# Mutating an antibody Fv against a methyltransferase domain protein

The target is a methylated-DNA-[protein]-cysteine S-methyltransferase DNA binding domain-containing protein from Pseudomonadota.

Target sequence (residues unprefixed): MTTEEWHIRAERMITDCIGQGRCITYADLAEAACIPAPHRIHQLTIWLEDLMERDHGLGQPLRAAVVVSRTSGIPARGFFEKLDALGPEDDADPATRHQRLLAQLIPG

Starting Fv (heavy chain H:, light chain L:, each numbered sequentially): VH: EVQLVQSGAEVKKPGSSVKVSCKASGGNFSRSYFSWVRQAPGQGLEWMGAITLLFRKTNYAQKFQGRVTITADESTSTAYMELSSLRSEDTAVYYCARSIRTPFTLHYWGQGTLVTVSS VL: NFMLTQPHSVSESPGKTVTISCTRSSGNIGYKFVQWYQQRPGSAPTTVIYEDSNRPSGVPDRFSGSIDSSSNSASLTISGLKTEDEADYYCQSGDSSKGTLVFGGGTKLTVL

This is the structural model for those sequences.
């Protein structure tokens, strides 16, 4: 499976999750997108950070917010590092920040 | 391999300005973050500010707000830091540092530029 | 605003292990990554730990980083000390409320 093909599948899966009002874990997304070994989660996190840059540059909600860690139920710390880099000044805890981002993606 | 090469030492008078350059090689310049960090003699490291090239966004430490300007020239792969209204307490070694993916992890450091402010 | 507090100095003999602490004054240290920088006398800093516990290429595995949420602190541990480890060490983290970086005050490691 080529890198370009799994990007398309991952983006499609994220779109589906948003439409269903659901989150997906990093592991489940990596499996569903058929990301080639090795370092599947690392490849996914790089691409998700690039997706954040793209969405931010277009003035759109950050779709990567639906991808969460299984243990915490919120995105990994790398997501919040990138979020801070994109510019929102926000001293709320990560869970509160996450809920605000999900509200922009998943109406109601 | 990522390298950062800074401009040479400078001696400045109080009230003047200094502009230090940081030539980057390796990596993707336009997707990098550049921080400027200074160190006064015998003192610790002090972050001054950073530029996010992808969005042309700058963040400055409040202490330097209004006196520091951080810019970059993509055509020469060079980042710049200009500090105005120099005082003797600005005597320090000025480092550029390059971050990958966010400005909060300083992966690569330049060799430093000594700026001496004296009458 | 927060501070990162480090001991001013530590010392230990070659071959032994030293731990340098870095305590965050407010906010949860586990919410932002911690970096460690080594600065030998007369030299620019170099990165020895990034994102809490990762080593850049070329940094020996005797350097390790860890986070202790209960004490709101990070630690740099250097085992098998060598004389070339004698340096100043700085921890660093980010400030989400301002988009800025904060350094610890630095720790001078002496290898006796």
């Amino acid at each position: 499976m080529t890198t370009e093909e799994w990007h398309i599948r991952a983006e499609r899966m994220i779109t589906d999750c948003i439409g269903q009002g659901r989150c997906i874990t990093y592991a489940d997304l990596a499996e569903a997108a058929c990301i080639p070994a090795p370092h599947r989660i690392h490849q996914l996190t790089i691409w998700l950070e690039d997706l954040m840059e793209r969405d931010h540059g277009l003035g759109q909600p950050l779709r990567a917010a639906v991808v969460v860690s299984r243990t915490s139920g919120i995105p990994a710390r790398g997501f919040f590092e990138k979020l801070d880099a994109l510019g929102p000044e926000d001293d709320a805890d990560p869970a509160t920040r996450h809920q605000r981002l999900l509200a922009q993606l998943i109406p109601g | 391999e990522v390298q950062l090469v800074q401009s040479g030492a400078e001696v400045k008078k109080p009230g003047s300005s200094v502009k230090v350059s940081c030539k980057a090689s390796g990596g993707n310049f336009s997707r990098s973050y550049f921080s400027w960090v200074r160190q006064a003699p015998g003192q610790g490291l002090e972050w001054m500010g950073a530029i996010t090239l992808l969005f042309r966004k700058t963040n400055y430490a409040q202490k330097f707000q209004g006196r520091v300007t951080i810019t970059a020239d993509e055509s020469t792969s060079t980042a710049y830091m200009e500090l105005s209204s120099l005082r003797s307490e600005d005597t320090a070694v000025y480092y550029c540092a390059r971050s990958i993916r966010t400005p909060f992890t300083l992966h690569y450091w330049g060799q430093g530029t000594l700026v001496t402010v004296s009458s | 605003n927060f501070m990162l507090t480090q001991p001013h100095s530590v010392s230990e003999s070659p071959g032994k292990t030293v731990t340098i602490s870095c305590t965050r004054s407010s906010g949860n240290i586990g919410y932002k990554f911690v970096q460690w920088y080594q600065q030998r006398p007369g030299s620019a800093p170099t990165t020895v730990i990034y994102e809490d516990s990762n080593r850049p290429s070329g940094v020996p595995d005797r350097f390790s980083g860890s986070i202790d949420s209960s004490s709101n602190s990070a630690s740099l541990t250097i085992s098998g000390l060598k004389t070339e480890d004698e340096a100043d060490y700085y921890c660093q983290s980010g400030d989400s409320s301002k988009g800025t970086l904060v350094f610890g005050g630095g720790t001078k490691l002496t290898v006796l």

All structures and binding outcomes here are model predictions, not measurements.

1. Does the H:R31N/H:L54D variant bind more tightly than the starting design? No, it is predicted to bind far less tightly. H:R31 originally forms salt bridges with D50 and E53, and H:L54 rests against E53. The variant has no reliable pose, but removing a positive charge and adding a negative one plausibly suits this acidic patch poorly.

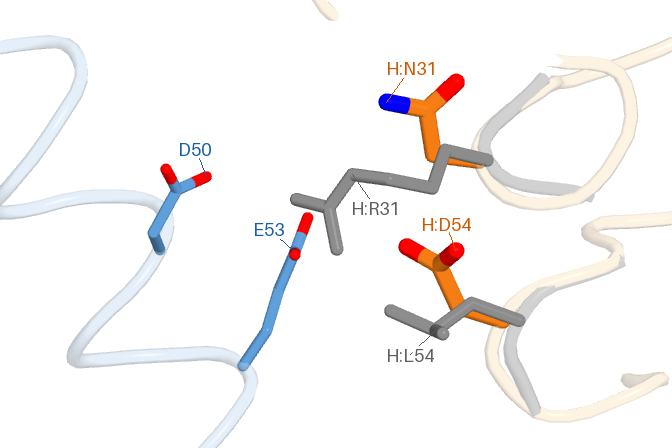
H:R31N/H:L54D overlaid on the earlier pose near D50 and E53, with old side chains gray, new ones orange and target residues blue. Only one of the repeated predictions is pictured each time, with dashes for its possible hydrogen bonds; the description keeps to bonds found in a majority of the models.

2. Can you tell me if H:F55Y/L:F33G compromises binding? Yes, predicted binding is severely compromised. Beforehand, H:F55 lies against E53, H56 and L86, and L:F33 against R77 and E81. Tyrosine adds only a hydroxyl, whereas glycine removes a whole ring. That may be the costlier change, though no dependable structure emerges to check.

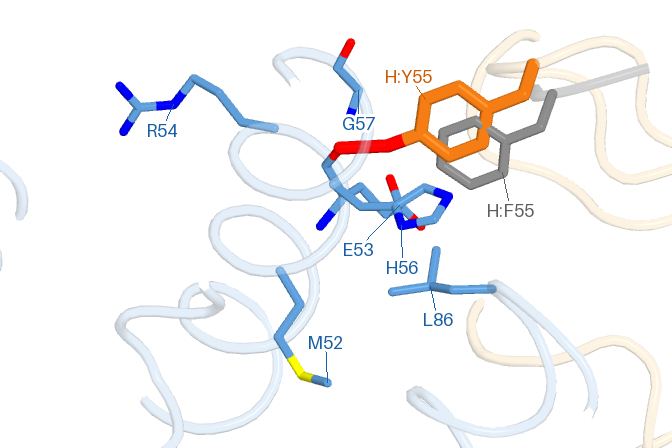
H:F55Y with nearby target residues, including E53, H56 and L86.

3. Could you say whether H:F55H/L:G30T damages the interface? No, predicted binding holds about level, and the starting design remains the running best. Histidine only grazes the phenylalanine's former partners, L:T30 keeps the backbone hydrogen bond to R77, and H:T102 gains contact with K82. Snug packing at H:55 therefore seems dispensable.

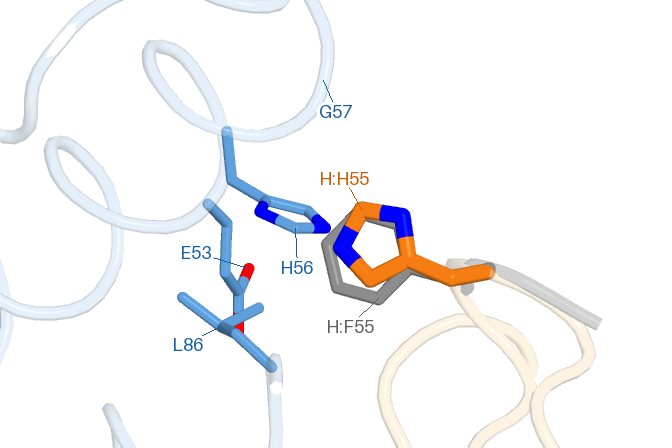
H:F55H beside E53, H56, G57 and L86.

4. Should I worry that H:R56G/H:T105K might wreck binding? No, it is expected to enhance it, and this variant becomes the running best. Neither position previously has a steady target contact. H:G56 still has none, but H:K105 forms a salt bridge with E81. H:T102 gains a hydrogen bond to E81 and contact with K82, while L:K32 trades its E81 bridge for a backbone hydrogen bond to R77. Hydrogen bonds from L:F33 to E81 and L:S96 to D84 disappear. The new charge pair may explain the gain, though neither mutation is tested alone.

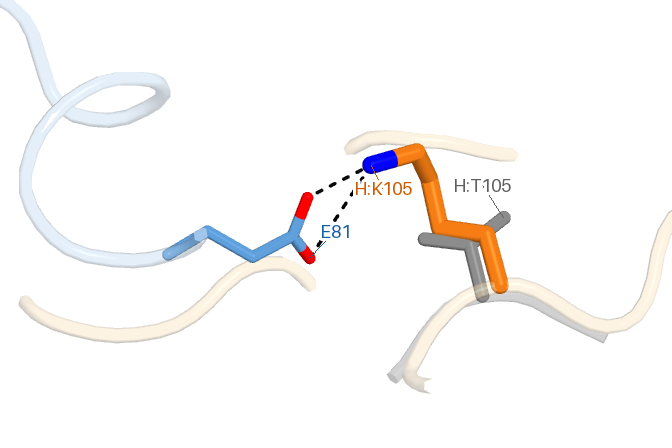
H:T105K beside E81.

5. Relative to the running best, is H:R31S/H:Y33D a tighter or a looser binder? Far looser, by prediction. Serine cannot reproduce arginine's salt bridges to D50 and E53, and aspartate replaces a tyrosine that hydrogen-bonds to K82. No clear pose results, but the shorter side chains may leave these partners out of reach.

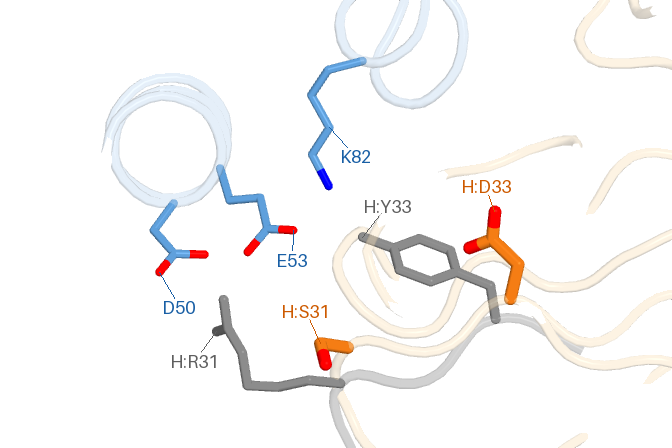
H:R31S/H:Y33D overlaid on the earlier pose near D50, E53 and K82.

6. Does H:R31G/H:F104L bind more tightly than the running best? No, modelled binding is much weaker, with no settled pose. Glycine removes the charge facing D50 and E53, while leucine replaces the flat ring lying against E81, D84 and A85. Either loss could be responsible.

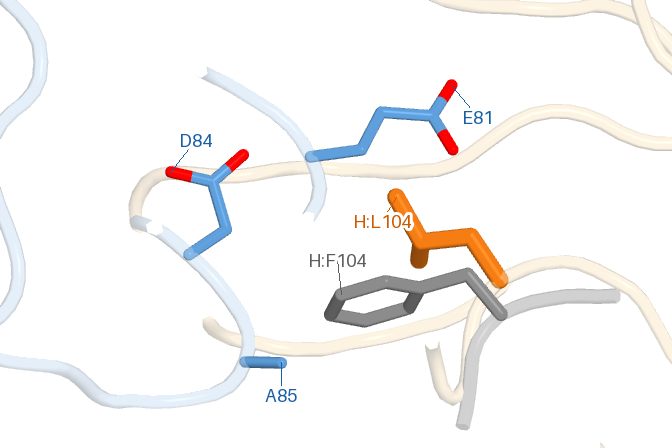
H:F104L beside E81, D84 and A85.

7. Does L:Y31F/L:D52P compromise binding? Yes, computed binding falls sharply, and the new contacts are uncertain. Phenylalanine retains the ring that L:Y31 sets against D93 and P94. Proline, however, cannot make the salt bridge from L:D52 to R77 and may distort the loop, making it the likelier cause.

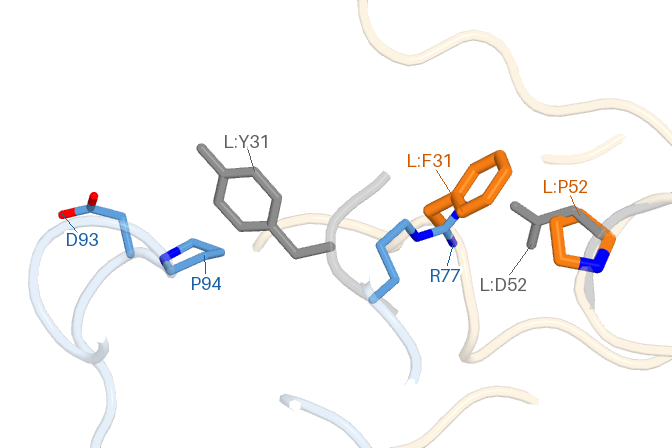
L:Y31F/L:D52P overlaid on the earlier pose near R77, D93 and P94.

8. Would you be able to tell me whether H:F55M/H:F104L damages the interface? Yes, predicted binding suffers greatly, leaving no trustworthy pose. Both positions stay hydrophobic but lose their rings, one beside H56 and L86, the other beside E81, D84 and A85. This second setback involving H:F104L suggests that shape matters there.

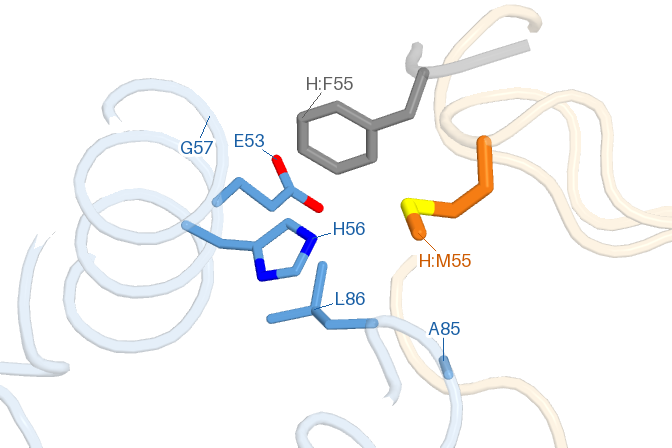
H:F55M beside E53, H56, G57, A85 and L86.

9. Is there reason to fear that H:T102R/L:G30Y wrecks binding? Yes, binding is predicted to worsen drastically. In the running best, H:T102 fits against E81, K82 and A85 and hydrogen-bonds to E81, while L:G30 makes a backbone hydrogen bond to R77. Two much larger side chains might crowd these sites, although the variant cannot be placed reliably.

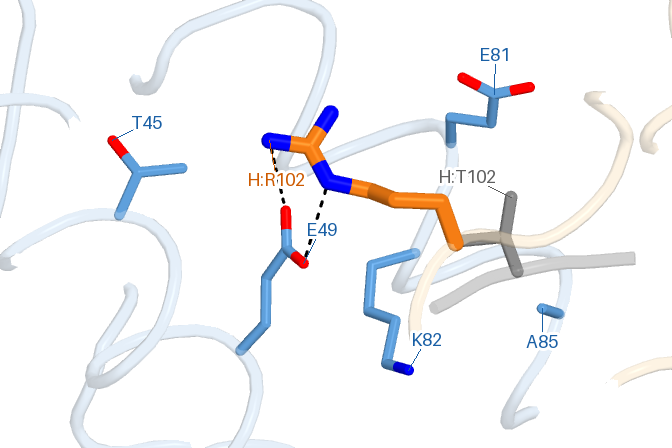
H:T102R beside T45, E49, E81, K82 and A85.

10. Is H:R31Y/L:F33H tighter or looser than the running best? Much looser in the model, with no convincing pose. Tyrosine offers D50 and E53 bulk without positive charge, and histidine offers R77 and E81 a smaller, more polar ring. Both sites may be weakened.

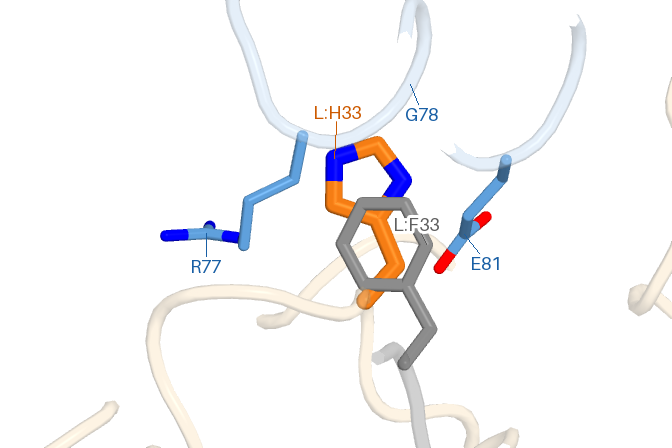
L:F33H beside R77, G78 and E81.

11. Does H:F104N/L:G30Y hold the target more tightly than the running best does? No, it is predicted to hold less tightly. Asparagine touches and hydrogen-bonds to E81 but gives up the ring's contacts with D84 and A85. L:Y30 keeps the backbone bond to R77 and adds packing there. H:Y33 gains contact with A85 as H:T102 loses it, and L:Y31 leaves D93. The additions apparently fail to repay the lost packing.

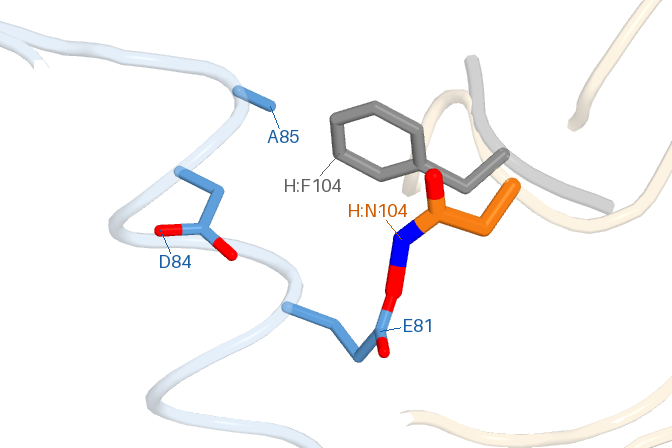
H:F104N beside E81, D84 and A85.

12. Can you tell me if H:F55D/L:G94Y compromises binding? It doesn't; predicted binding is far stronger, and this variant becomes the running best. Where glycine had no steady contact, L:Y94 lies against E81 and D84 and hydrogen-bonds to D84. L:K32 gains a salt bridge to D91 and loses its backbone bond to R77. H:D55 abandons the patch around H56 and L86, H:L54 leaves E53, and H:P103 leaves A85. The tyrosine plausibly fills unused space, but its effect cannot be separated from the aspartate's.

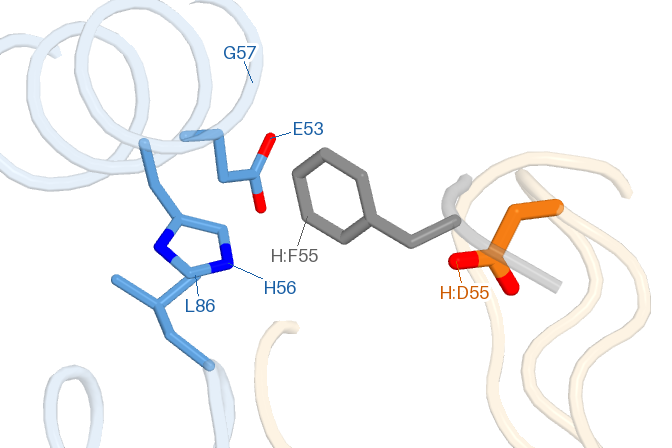
H:F55D with E53, H56, G57 and L86.

13. Could you say whether H:R31K/L:F33D damages the interface? Yes, binding is expected to suffer badly. Lysine keeps the charge yet merely brushes E53, losing both salt bridges, so arginine's reach and forked tip may matter. L:D33 exchanges ring packing for a salt bridge to R77, but sits near the negative E81. A similar unfavorable pairing between L:E51 and E81 disappears, apparently without compensating.

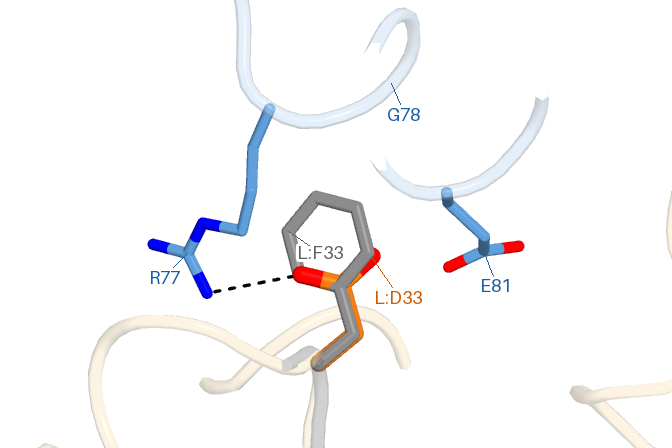
L:F33D beside R77, G78 and E81.

14. Should I worry that H:F104I/L:G30P might wreck binding? Yes, it is predicted to worsen steeply, with no dependable pose. Branched isoleucine may fit E81, D84 and A85 less well than a flat ring. Proline restricts the backbone and lacks an amide hydrogen, which could disrupt the bond from L:30 to R77.

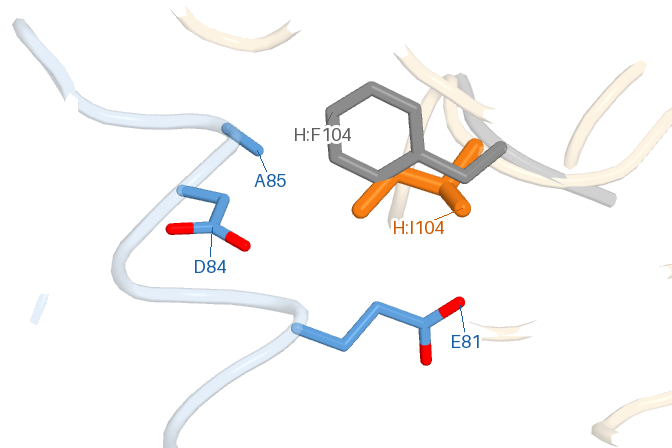
H:F104I beside E81, D84 and A85.

15. Compared with the running best, is H:F104N/L:K32E tighter or looser? Far looser, as computed. L:K32 bridges D84 and D91, and glutamate would probably repel both, despite the positive R97 nearby. The H:F104 ring is also gone. The variant's own contacts cannot be assigned.

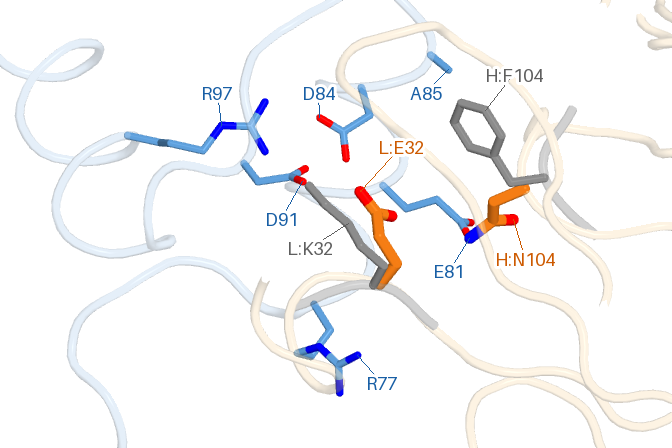
H:F104N/L:K32E overlaid on the earlier pose near E81, D84, A85, D91 and R97.

16. Does H:T102R/L:Y31V bind more tightly than the running best? No, modelled binding is weaker. Arginine forms a salt bridge with E49 but surrenders threonine's hold on E81, K82 and A85. Valine loses D93 and P94 and only skims R77. H:Y33 and H:L54 gain contacts, while H:R101 loses its hydrogen bond to I46, L:K32 its D91 bridge and L:Y94 its E81 packing. A new salt bridge seems insufficient to offset that disruption.

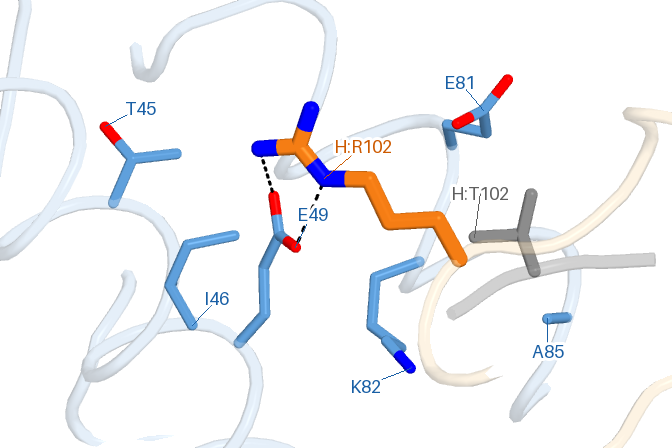
H:T102R beside T45, I46, E49, E81, K82 and A85.

The best design overall carries H:F55D/H:R56G/H:T105K/L:G94Y and is predicted to bind far better than the start: VH: EVQLVQSGAEVKKPGSSVKVSCKASGGNFSRSYFSWVRQAPGQGLEWMGAITLLDGKTNYAQKFQGRVTITADESTSTAYMELSSLRSEDTAVYYCARSIRTPFKLHYWGQGTLVTVSS VL: NFMLTQPHSVSESPGKTVTISCTRSSGNIGYKFVQWYQQRPGSAPTTVIYEDSNRPSGVPDRFSGSIDSSSNSASLTISGLKTEDEADYYCQSYDSSKGTLVFGGGTKLTVL

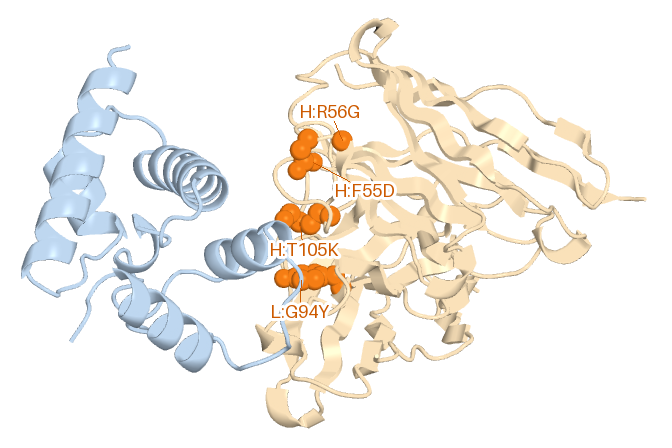
The final complex, with the target pale blue, the binder pale orange and side chains that differ from the start as orange spheres.

What does this target want from a binder? The predictions favor positive side chains facing its acidic surface: H:R31 at D50 and E53, H:R101 at E49 and D50, H:K105 at E81, L:K32 at D84 and D91, and L:R24 at D91. The basic R77 takes a salt bridge from L:D52 and a backbone hydrogen bond from L:G30.

They also favor aromatic rings at H:104, L:33 and L:94 along the helix from R77 to A85, a compact threonine at H:102, and a ring at L:31 against D93 and P94. Packing at H:55 appears optional.

Because every variant pairs two mutations, single-position lessons remain inferences. Still, the predictions argue against replacing H:R31, even with lysine, giving up phenylalanine at H:104 or L:33, putting arginine at H:102, reversing the charge at L:32, or introducing proline at L:30 or L:52.